# Fitting a minibinder to a mixed hydrophobic and polar site

How can one small protein cover greasy side chains while also satisfying the charges, amides and exposed backbone beside them? That is the problem posed by this site on a DUF3786 domain-containing protein from Paeniclostridium sordellii. All structures here are computer models, and all binding outcomes are predictions drawn from them rather than measurements.

Target sequence, possibly a single domain: IRFLINGIYKNQTNIYLSYKETAGGYVYYSNFKSRTIKPFINRYKDNCDLLKKHMEKIKAEKLDMGDISYKVSFLNEVYVVFILWYGDEEFEAEGNILFDSNINSYFNAEDLAVIPDIILNNLK

Starting binder: SAARKARLRQEEEEAREQMGALIEQMQELDATGDRSPEARRRMRQLFSELYQVYRRPMDIRAQQ

Predicted starting complex, target first:
């Protein structure tokens, strides 16, 4: 496992990338989606109050993306954004997991895929 | 069996507690601002341990 790929710490940019947009992410995206995005949607699509409770417990920052969204600080300058769009009669619930664009300075695609799953496993 | 499911749930809870403690240690180290080679090595060690704990319930489940 490699951490700090280039050895240079990089400040957050507040420009967000999907996993597929990260360096090397398109290769692992199908597995990433099935292990993180889909379980996230399934857990919270019918219980947004639970999502709020879980995210507030870890002091995540609420954002104004989608119907409900939170920015989780894994480390200083390492942020993961969870976004949920509620479903209705016409559309299924949707969700995404985004990273600050500085993320490639800290993790390669394989290590990066683990971070949101670790966060989700620790939400209680 | 019910006993096997109970053991797996116990292992998952223990791993979650251990992961939380490791994340806290990583965050504490990060907050010091220490960017020395020694601090980076320690951070990599903590992340490696975090990954191993994260995998433990999954490895147990896969062996069944």
């Amino acid at each position: 496992i490699r951490f700090l790929i280039n050895g240079i710490y990089k400040n957050q940019t507040n420009i967000y990338l999907s996993y597929k947009e990260t360096a090397g992410g398109y290769v692992y995206y199908s597995n990433f989606k099935s292990r993180t995005i889909k379980p996230f949607i399934n857990r919270y699509k019918d219980n947004c109050d639970l999502l709020k409770k879980h995210m507030e417990k870890i002091k995540a920052e609420k954002l104004d993306m989608g119907d409900i969204s939170y920015k989780v600080s894994f480390l200083n300058e390492v942020y993961v954004v969870f976004i949920l769009w509620y479903g209705d009669e016409e559309f299924e619930a949707e969700g995404n997991i985004l990273f600050d664009s500085n993320i490639n300075s800290y993790f390669n695609a394989e290590d990066l895929a683990v971070i949101p799953d670790i966060i989700l496993n620790n939400l209680k | 069996s019910a006993a096997r499911k109970a053991r797996l749930r116990q292992e998952e809870e223990e791993a979650r507690e251990q992961m939380g403690a490791l994340i806290e240690q990583m965050q504490e180290l990060d907050a010091t601002g220490d960017r020395s080679p020694e601090a980076r090595r320690r951070m990599r060690q903590l992340f490696s341990e975090l990954y191993q704990v994260y995998r433990r319930p999954m490895d147990i489940r896969a062996q069944q």

The binder has 64 residues, with two helices joined by a loop. Each candidate edits the current lead, initially the starting binder, and is compared with it. Residues belong to the binder unless marked as the target's.

## 1. Ile23Leu and Arg40Leu

Problem: Ile23, in helix 1, grazes target Phe74, Ile118 and Asn122. Arg40, in helix 2, rests on target Leu4. Do Ile23Leu and Arg40Leu make a better binder?

Solution: Yes, in the prediction, and both carry forward. Leu23 settles against target Phe74, while Leu40 covers target Phe3 and Leu4. Leucine plausibly suits both greasy patches, though the credit cannot be divided.

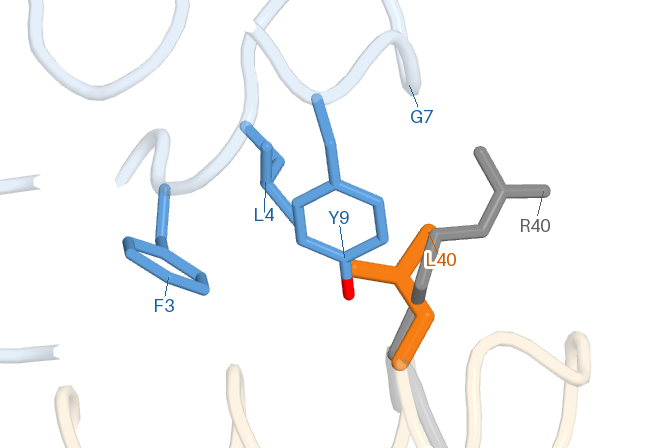
Arg40Leu beside target Phe3, Leu4, Gly7 and Tyr9, with the old side chain gray, the new one orange and target residues blue. These views use one predicted model apiece and draw its polar contacts as dashes; a bond that most other predictions lack is treated as absent in the text.

## 2. Ser48Asp and Tyr54Leu

Problem: In helix 2, Ser48 brushes target Ile1. Tyr54 lies against target Val114, Asp117 and Ile118 and hydrogen-bonds to that aspartate. After Ser48Asp and Tyr54Leu, how well does the binder bind?

Solution: Less well, the model predicts, so the lead stands. Asp48 finds no steady partner, and Leu54 touches only target Asp117. Losing tyrosine's broad ring and hydroxyl is the likely cost.

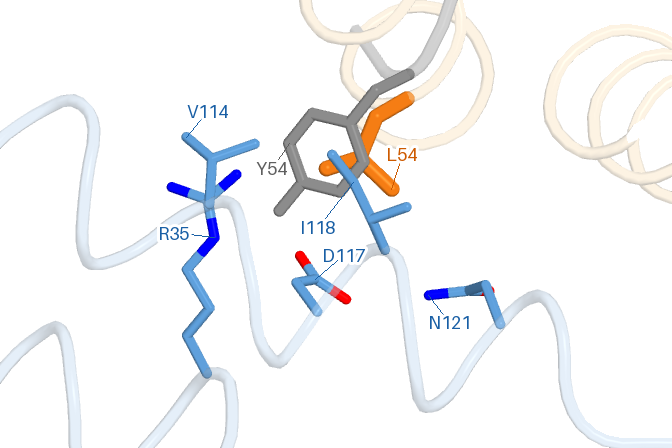
Tyr54Leu with target Arg35, Val114, Asp117, Ile118 and Asn121.

## 3. Leu40Tyr and Leu50Phe

Problem: Leu40 covers target Phe3 and Leu4, and Leu50, further along helix 2, meets target Ile118. Briefly, what do Leu40Tyr and Leu50Phe do to binding?

Solution: They greatly impair predicted binding and are dropped. No reliable complex emerges, so crowding by the larger rings is only a guess.

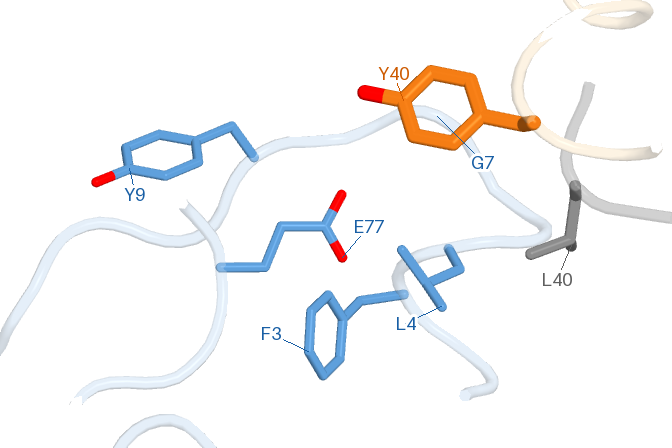
Leu40Tyr with target Phe3, Leu4, Gly7, Tyr9 and Glu77.

## 4. Pro57Val

Problem: Pro57, in helix 2, has no lasting target contact. Does Pro57Val favour or disfavour binding?

Solution: It favours predicted binding and joins the lead. Val57 only grazes target Asn121, but Arg16 and Arg61 gain hydrogen bonds to that residue. Proline lacks the backbone NH that helices rely on, so replacing it may position this stretch better.

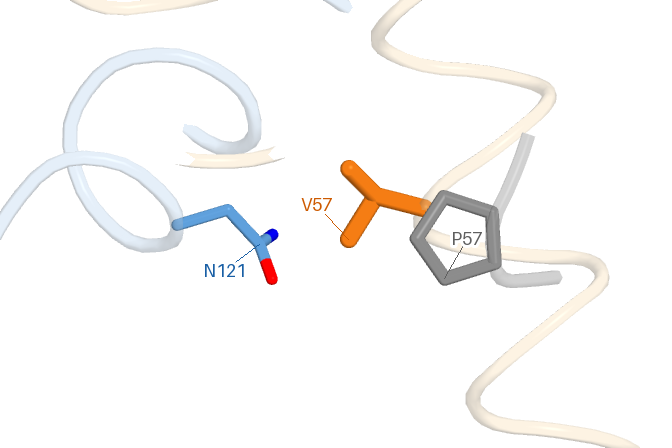
Pro57Val near target Asn121, with the old binder laid onto the new pose.

## 5. Asp30Glu, Arg35Glu and Leu40Ile

Problem: Asp30, in helix 1, meets target Leu75 and Asn76, hydrogen-bonding to the latter's backbone. The loop's Arg35 leans on target Tyr9, and Leu40 on target Phe3 and Leu4. With Asp30Glu, Arg35Glu and Leu40Ile, is binding tighter or looser?

Solution: Far looser, as modelled, and none is kept. Glu30 loses the backbone bond, Glu35 loses contact, and Ile40 merely skims target Ile5. Even conservative edits alter reach and shape, but any of these could be responsible.

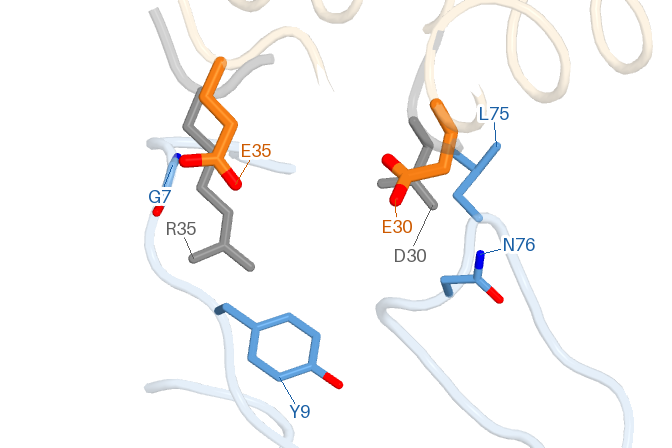
Asp30Glu and Arg35Glu with target Gly7, Tyr9, Leu75 and Asn76.

## 6. Leu23Gln

Problem: Leu23 sits against target Phe74. Is binding preserved with Leu23Gln?

Solution: No, predicted binding falls sharply, and leucine stays. Gln23 still touches target Phe74 and adds a hydrogen bond to target Asn122. That bond probably cannot repay the cost of taking an amide out of water into greasy surroundings.

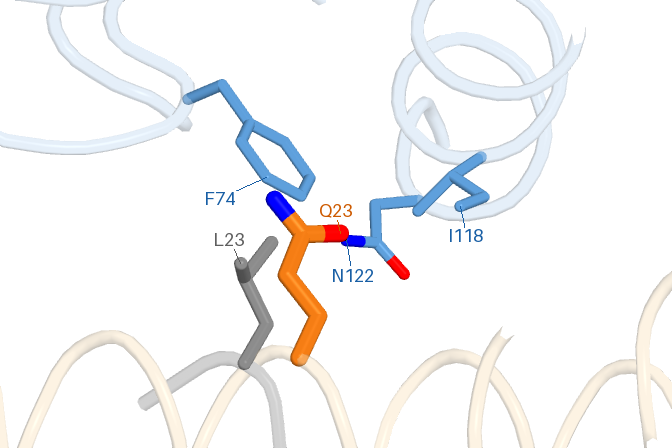
Leu23Gln with target Phe74, Ile118 and Asn122.

## 7. Arg35Leu and Leu40Lys

Problem: Arg35 rests on target Tyr9, and Leu40 on target Phe3 and Leu4. Do Arg35Leu and Leu40Lys make a better binder?

Solution: No, a much worse one by prediction, so both are discarded. Leu35 holds no steady contact, Lys40 shifts to target Gly7, and Arg44 loses its bond to target Leu4's backbone. Uncovering the hydrophobic patch and releasing the tyrosine may both contribute.

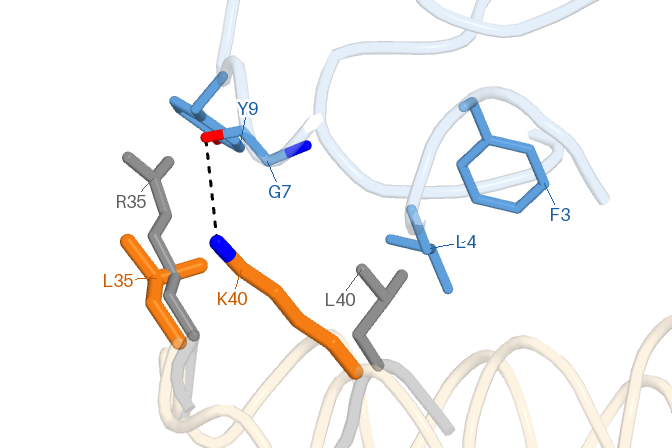
Leu40Lys and Arg35Leu with target Phe3, Leu4, Gly7 and Tyr9.

## 8. Gly20Ser

Problem: Gly20, in helix 1, lies just within reach of target Asn122. After Gly20Ser, how well does the binder bind?

Solution: About as well as before, the model suggests, and glycine remains. Ser20 makes the same faint contact, apparently adding neither a useful bond nor a clash.

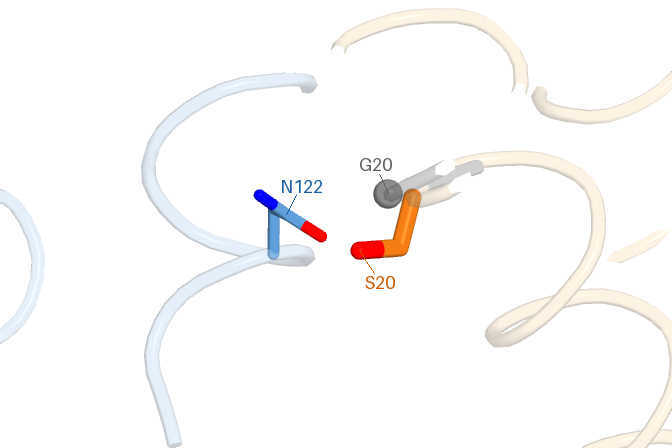
Gly20Ser beside target Asn122.

## 9. Met58Lys and Ile60Val

Problem: Late in helix 2, Met58 brushes target Asp117 and Asn121, while Ile60 has no steady partner. What do Met58Lys and Ile60Val do to binding?

Solution: They improve predicted binding, and both enter the lead. Lys58 forms a salt bridge with target Asp117, while Val60 stays unengaged. The charge pairing is the likelier cause, though it is not tested alone.

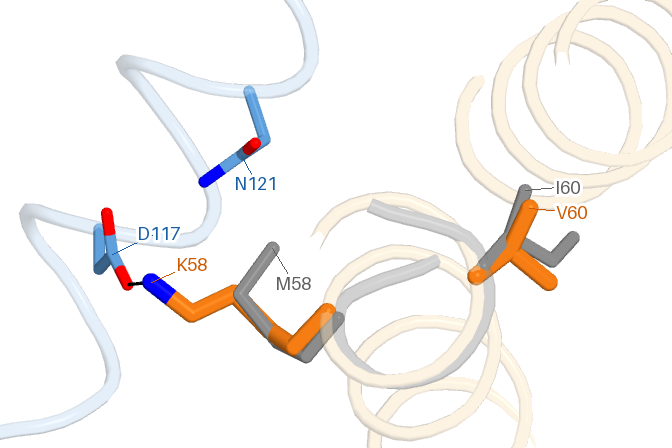
Met58Lys and Ile60Val with target Asp117 and Asn121.

## 10. Ser48Asp

Problem: In the current lead, Ser48 has no lasting target contact. Does Ser48Asp by itself favour or disfavour binding?

Solution: It does neither in the model and is left out. Asp48 just skims target Ile1. This tolerance points to Tyr54Leu as the trouble in candidate 2, although the lead has since changed.

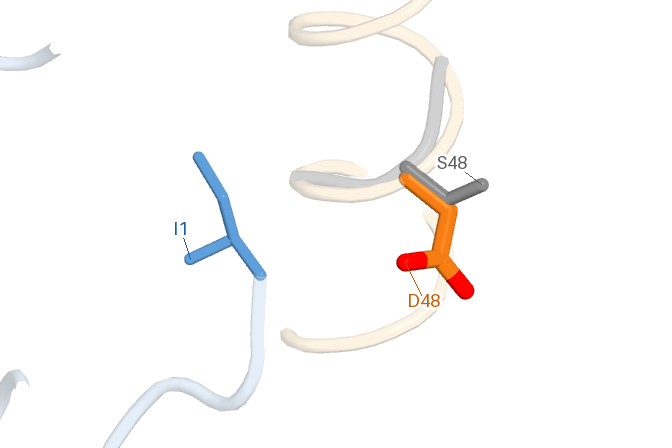
Ser48Asp near target Ile1.

## 11. Arg16Glu, Leu40Gln and Phe47Leu

Problem: Arg16, in helix 1, bonds to the backbone of target Asn121 and Leu123, near the like charge of target Arg43. Leu40 covers target Phe3 and Leu4. Phe47, in helix 2, nestles among target Ile1, Phe3, Phe74, Leu75 and Phe107. With Arg16Glu, Leu40Gln and Phe47Leu, is binding tighter or looser?

Solution: Predictions say looser, so the lead holds. Glu16 disengages, Gln40 trades target Phe3 for Tyr9, and Leu47 no longer reaches target Leu75. Any relief from charge repulsion seems outweighed by lost bonds and packing.

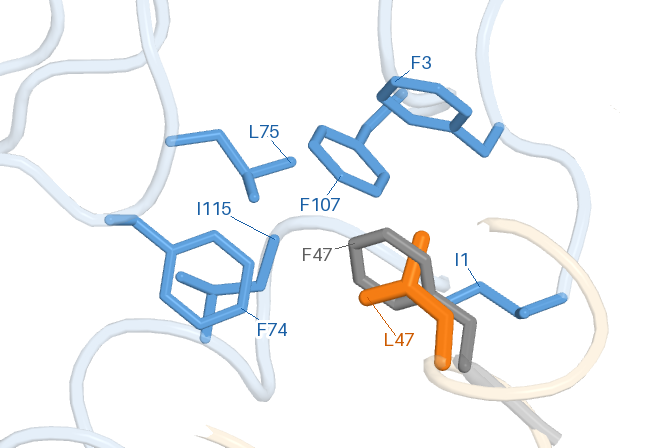
Phe47Leu among target Ile1, Phe3, Phe74, Leu75, Phe107 and Ile115.

## 12. Gln27Tyr, Met43Ile and Lys58Tyr

Problem: Gln27, in helix 1, bonds to target Phe74's backbone. In helix 2, Met43 touches target Phe3 and Lys58 pairs with target Asp117. Is binding preserved with Gln27Tyr, Met43Ile and Lys58Tyr?

Solution: No, it is predicted to drop steeply, and none is retained. The model cannot place this binder reliably, leaving no contacts to interpret, though tyrosine cannot supply lysine's positive charge.

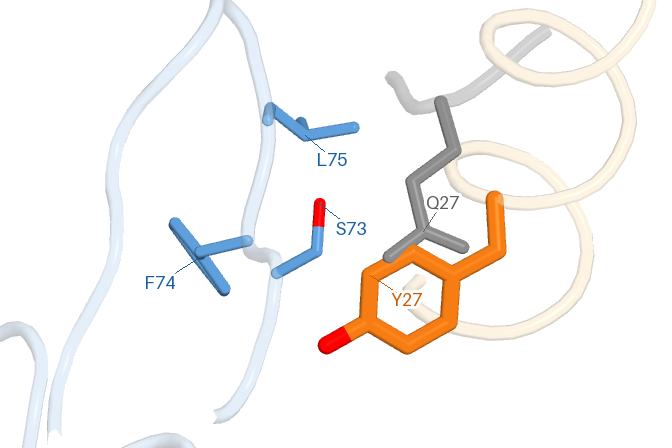
Gln27Tyr with target Ser73, Phe74 and Leu75.

## 13. Arg44Pro and Phe47Thr

Problem: Arg44, in helix 2, lies against target Arg2 and bonds to the backbone of target Phe3 and Leu4. Phe47 occupies the hydrophobic cluster around target Phe74. Do Arg44Pro and Phe47Thr make a better binder?

Solution: No, the prediction is far worse, and both are dropped. Each new residue touches only target Ile5. Proline cannot donate those bonds and may distort the helix, while threonine is probably too small and polar for the cluster.

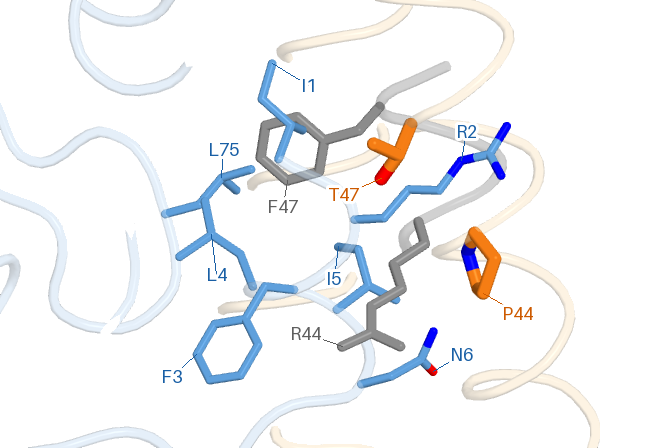
Phe47Thr and Arg44Pro with target Ile1, Arg2, Phe3, Leu4, Ile5, Asn6 and Leu75.

## 14. Met26Arg and Asp30Glu

Problem: In helix 1, Met26 grazes target Leu75. Asp30 meets target Leu75 and Asn76, hydrogen-bonding to the asparagine. After Met26Arg and Asp30Glu, how well does the binder bind?

Solution: Much less well, by prediction, so neither is kept. No trustworthy arrangement appears. A charge beside leucine may be costly, and Asp30Glu also features in candidate 5, but neither edit is isolated.

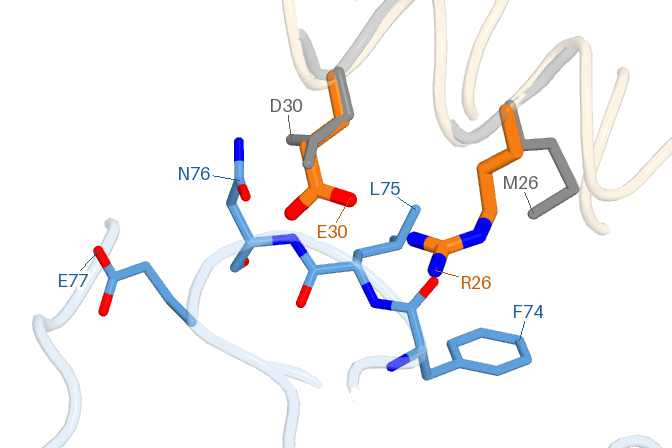
Asp30Glu and Met26Arg with target Phe74, Leu75, Asn76 and Glu77, the variant laid onto the earlier design's pose.

## 15. Glu11Met and Glu12Lys

Problem: Glu11 and Glu12, in helix 1, make no steady target contacts. What do Glu11Met and Glu12Lys do to binding?

Solution: They impair modelled binding and are set aside. Neither new residue engages the target, although Met19 slips from target Asn121 and Asn122 to Ile118. The contacts offer no clear explanation.

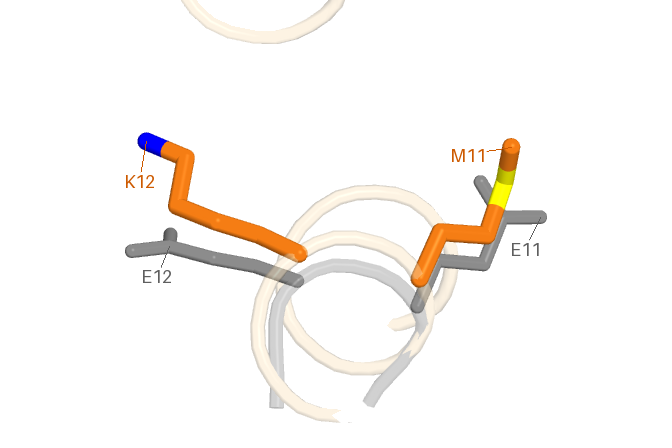
Glu11Met and Glu12Lys, with no target residue close enough to draw.

## 16. Phe47Tyr and Lys58Ala

Problem: Phe47 sits among target Ile1, Phe3, Phe74, Leu75 and Phe107, and Lys58 pairs with target Asp117. Do Phe47Tyr and Lys58Ala favour or disfavour binding?

Solution: They strongly disfavour predicted binding, and the lead stands. Tyr47 touches only target Ile1 and Asp111, perhaps because its hydroxyl fits poorly in the cluster. Ala58 loses the salt bridge, and Arg61 takes it over without rescuing the candidate.

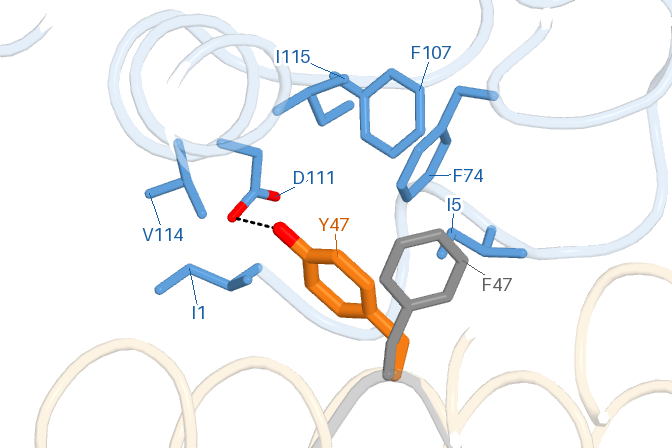
Phe47Tyr with target Ile1, Ile5, Phe74, Phe107, Asp111, Val114 and Ile115.

## 17. Lys5Arg

Problem: Lys5, early in helix 1, has no steady target partner. With Lys5Arg, is binding tighter or looser?

Solution: Neither; predicted affinity roughly matches the lead's, so lysine stays. Arg5 keeps the charge and remains unengaged. A new salt bridge between Glu13 and target Lys124 brings no evident benefit.

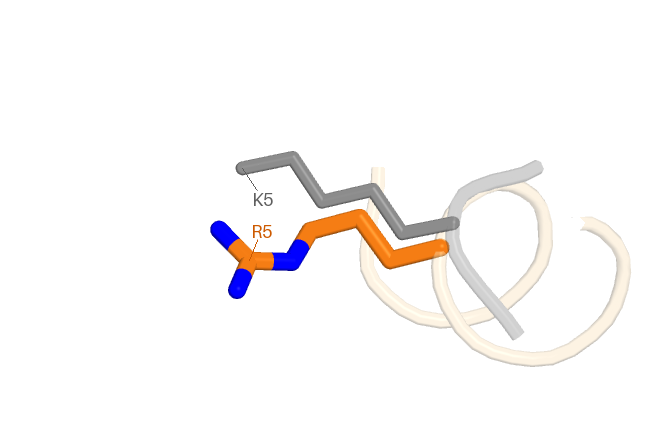
Lys5Arg, with no target residue near enough to show.

## 18. Ala31Leu and Lys58Trp

Problem: Ala31, in helix 1, brushes target Asn76, and Lys58 pairs with target Asp117. Is binding preserved with Ala31Leu and Lys58Trp?

Solution: No, the model has it reduced, and both are dropped. Leu31 finds no partner, and Asp30 loses a bond to target Asn76. Trp58 hydrogen-bonds to target Asp117, probably a poorer match than a full positive charge.

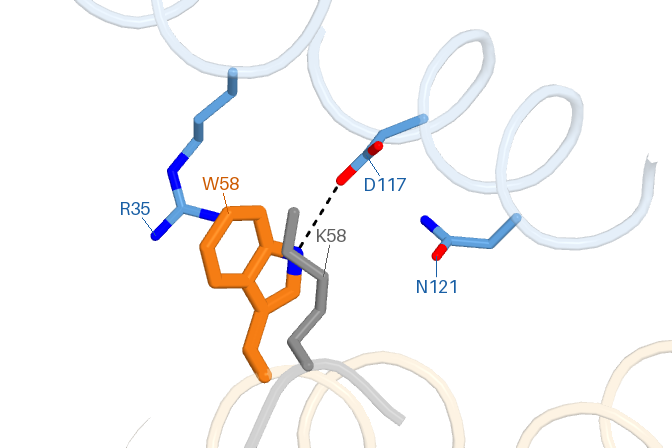
Lys58Trp with target Arg35, Asp117 and Asn121.

## 19. Arg9Glu, Glu17Asp and Arg61Gln

Problem: In helix 1, Arg9 has no steady contact and Glu17 grazes target Lys124. Arg61, in helix 2, hydrogen-bonds to target Asn121. Do Arg9Glu, Glu17Asp and Arg61Gln make a better binder?

Solution: Yes, as predicted by the model, and all carry forward. Asp17 forms a salt bridge with target Lys124, Gln61 preserves the hydrogen bond, and Glu9 stays unengaged. Met19 also gains target Ile118. The bridge may help, but no edit earns sole credit.

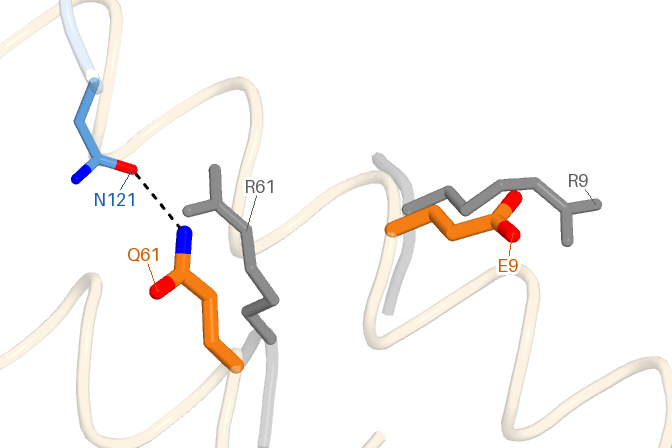
Arg61Gln and Arg9Glu, with target Asn121.

## What this target wants

Candidate 19 is the best overall, with a confidently modelled interface and far better predicted binding than the start. It carries Arg9Glu, Glu17Asp, Ile23Leu, Arg40Leu, Pro57Val, Met58Lys, Ile60Val and Arg61Gln.

Final binder: SAARKARLEQEEEEARDQMGALLEQMQELDATGDRSPEALRRMRQLFSELYQVYRRVKDVQAQQ

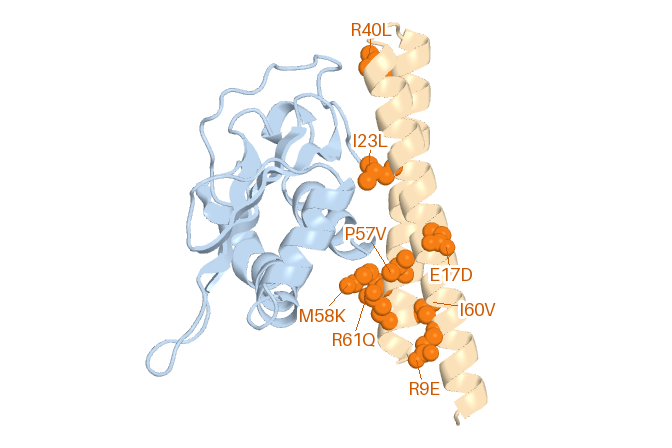
The final complex, with the target pale blue, the binder pale orange and side chains that differ from the start as orange spheres.

The predictions favour a hydrophobic centre: Leu23 on target Phe74, Leu40 on target Leu4, Met43 on target Phe3, Leu50 on target Ile118, and Phe47 among target Ile1, Phe3, Phe74 and Phe107. Tyr51 and Tyr54 lay their rings over target Val114, with Tyr54 also bonding to target Asp117.

Around that centre, they favour polar groups with the right reach. Arg16, Gln27, Asp30 and Arg44 bond to target backbone, Arg35 rests on target Tyr9, and Gln61 bonds to target Asn121. Lys58 and Asp17 complement the charges of target Asp117 and Lys124.

Single edits give the firmest guidance: the predictions favour leucine over glutamine at 23 and valine over proline at 57. More tentatively, since the evidence comes from combined edits, they disfavour shrinking Phe47 or Tyr54, adding a hydroxyl at 47, lengthening Asp30, replacing Arg35 or Leu40, putting proline at 44, and removing the positive charge at 58.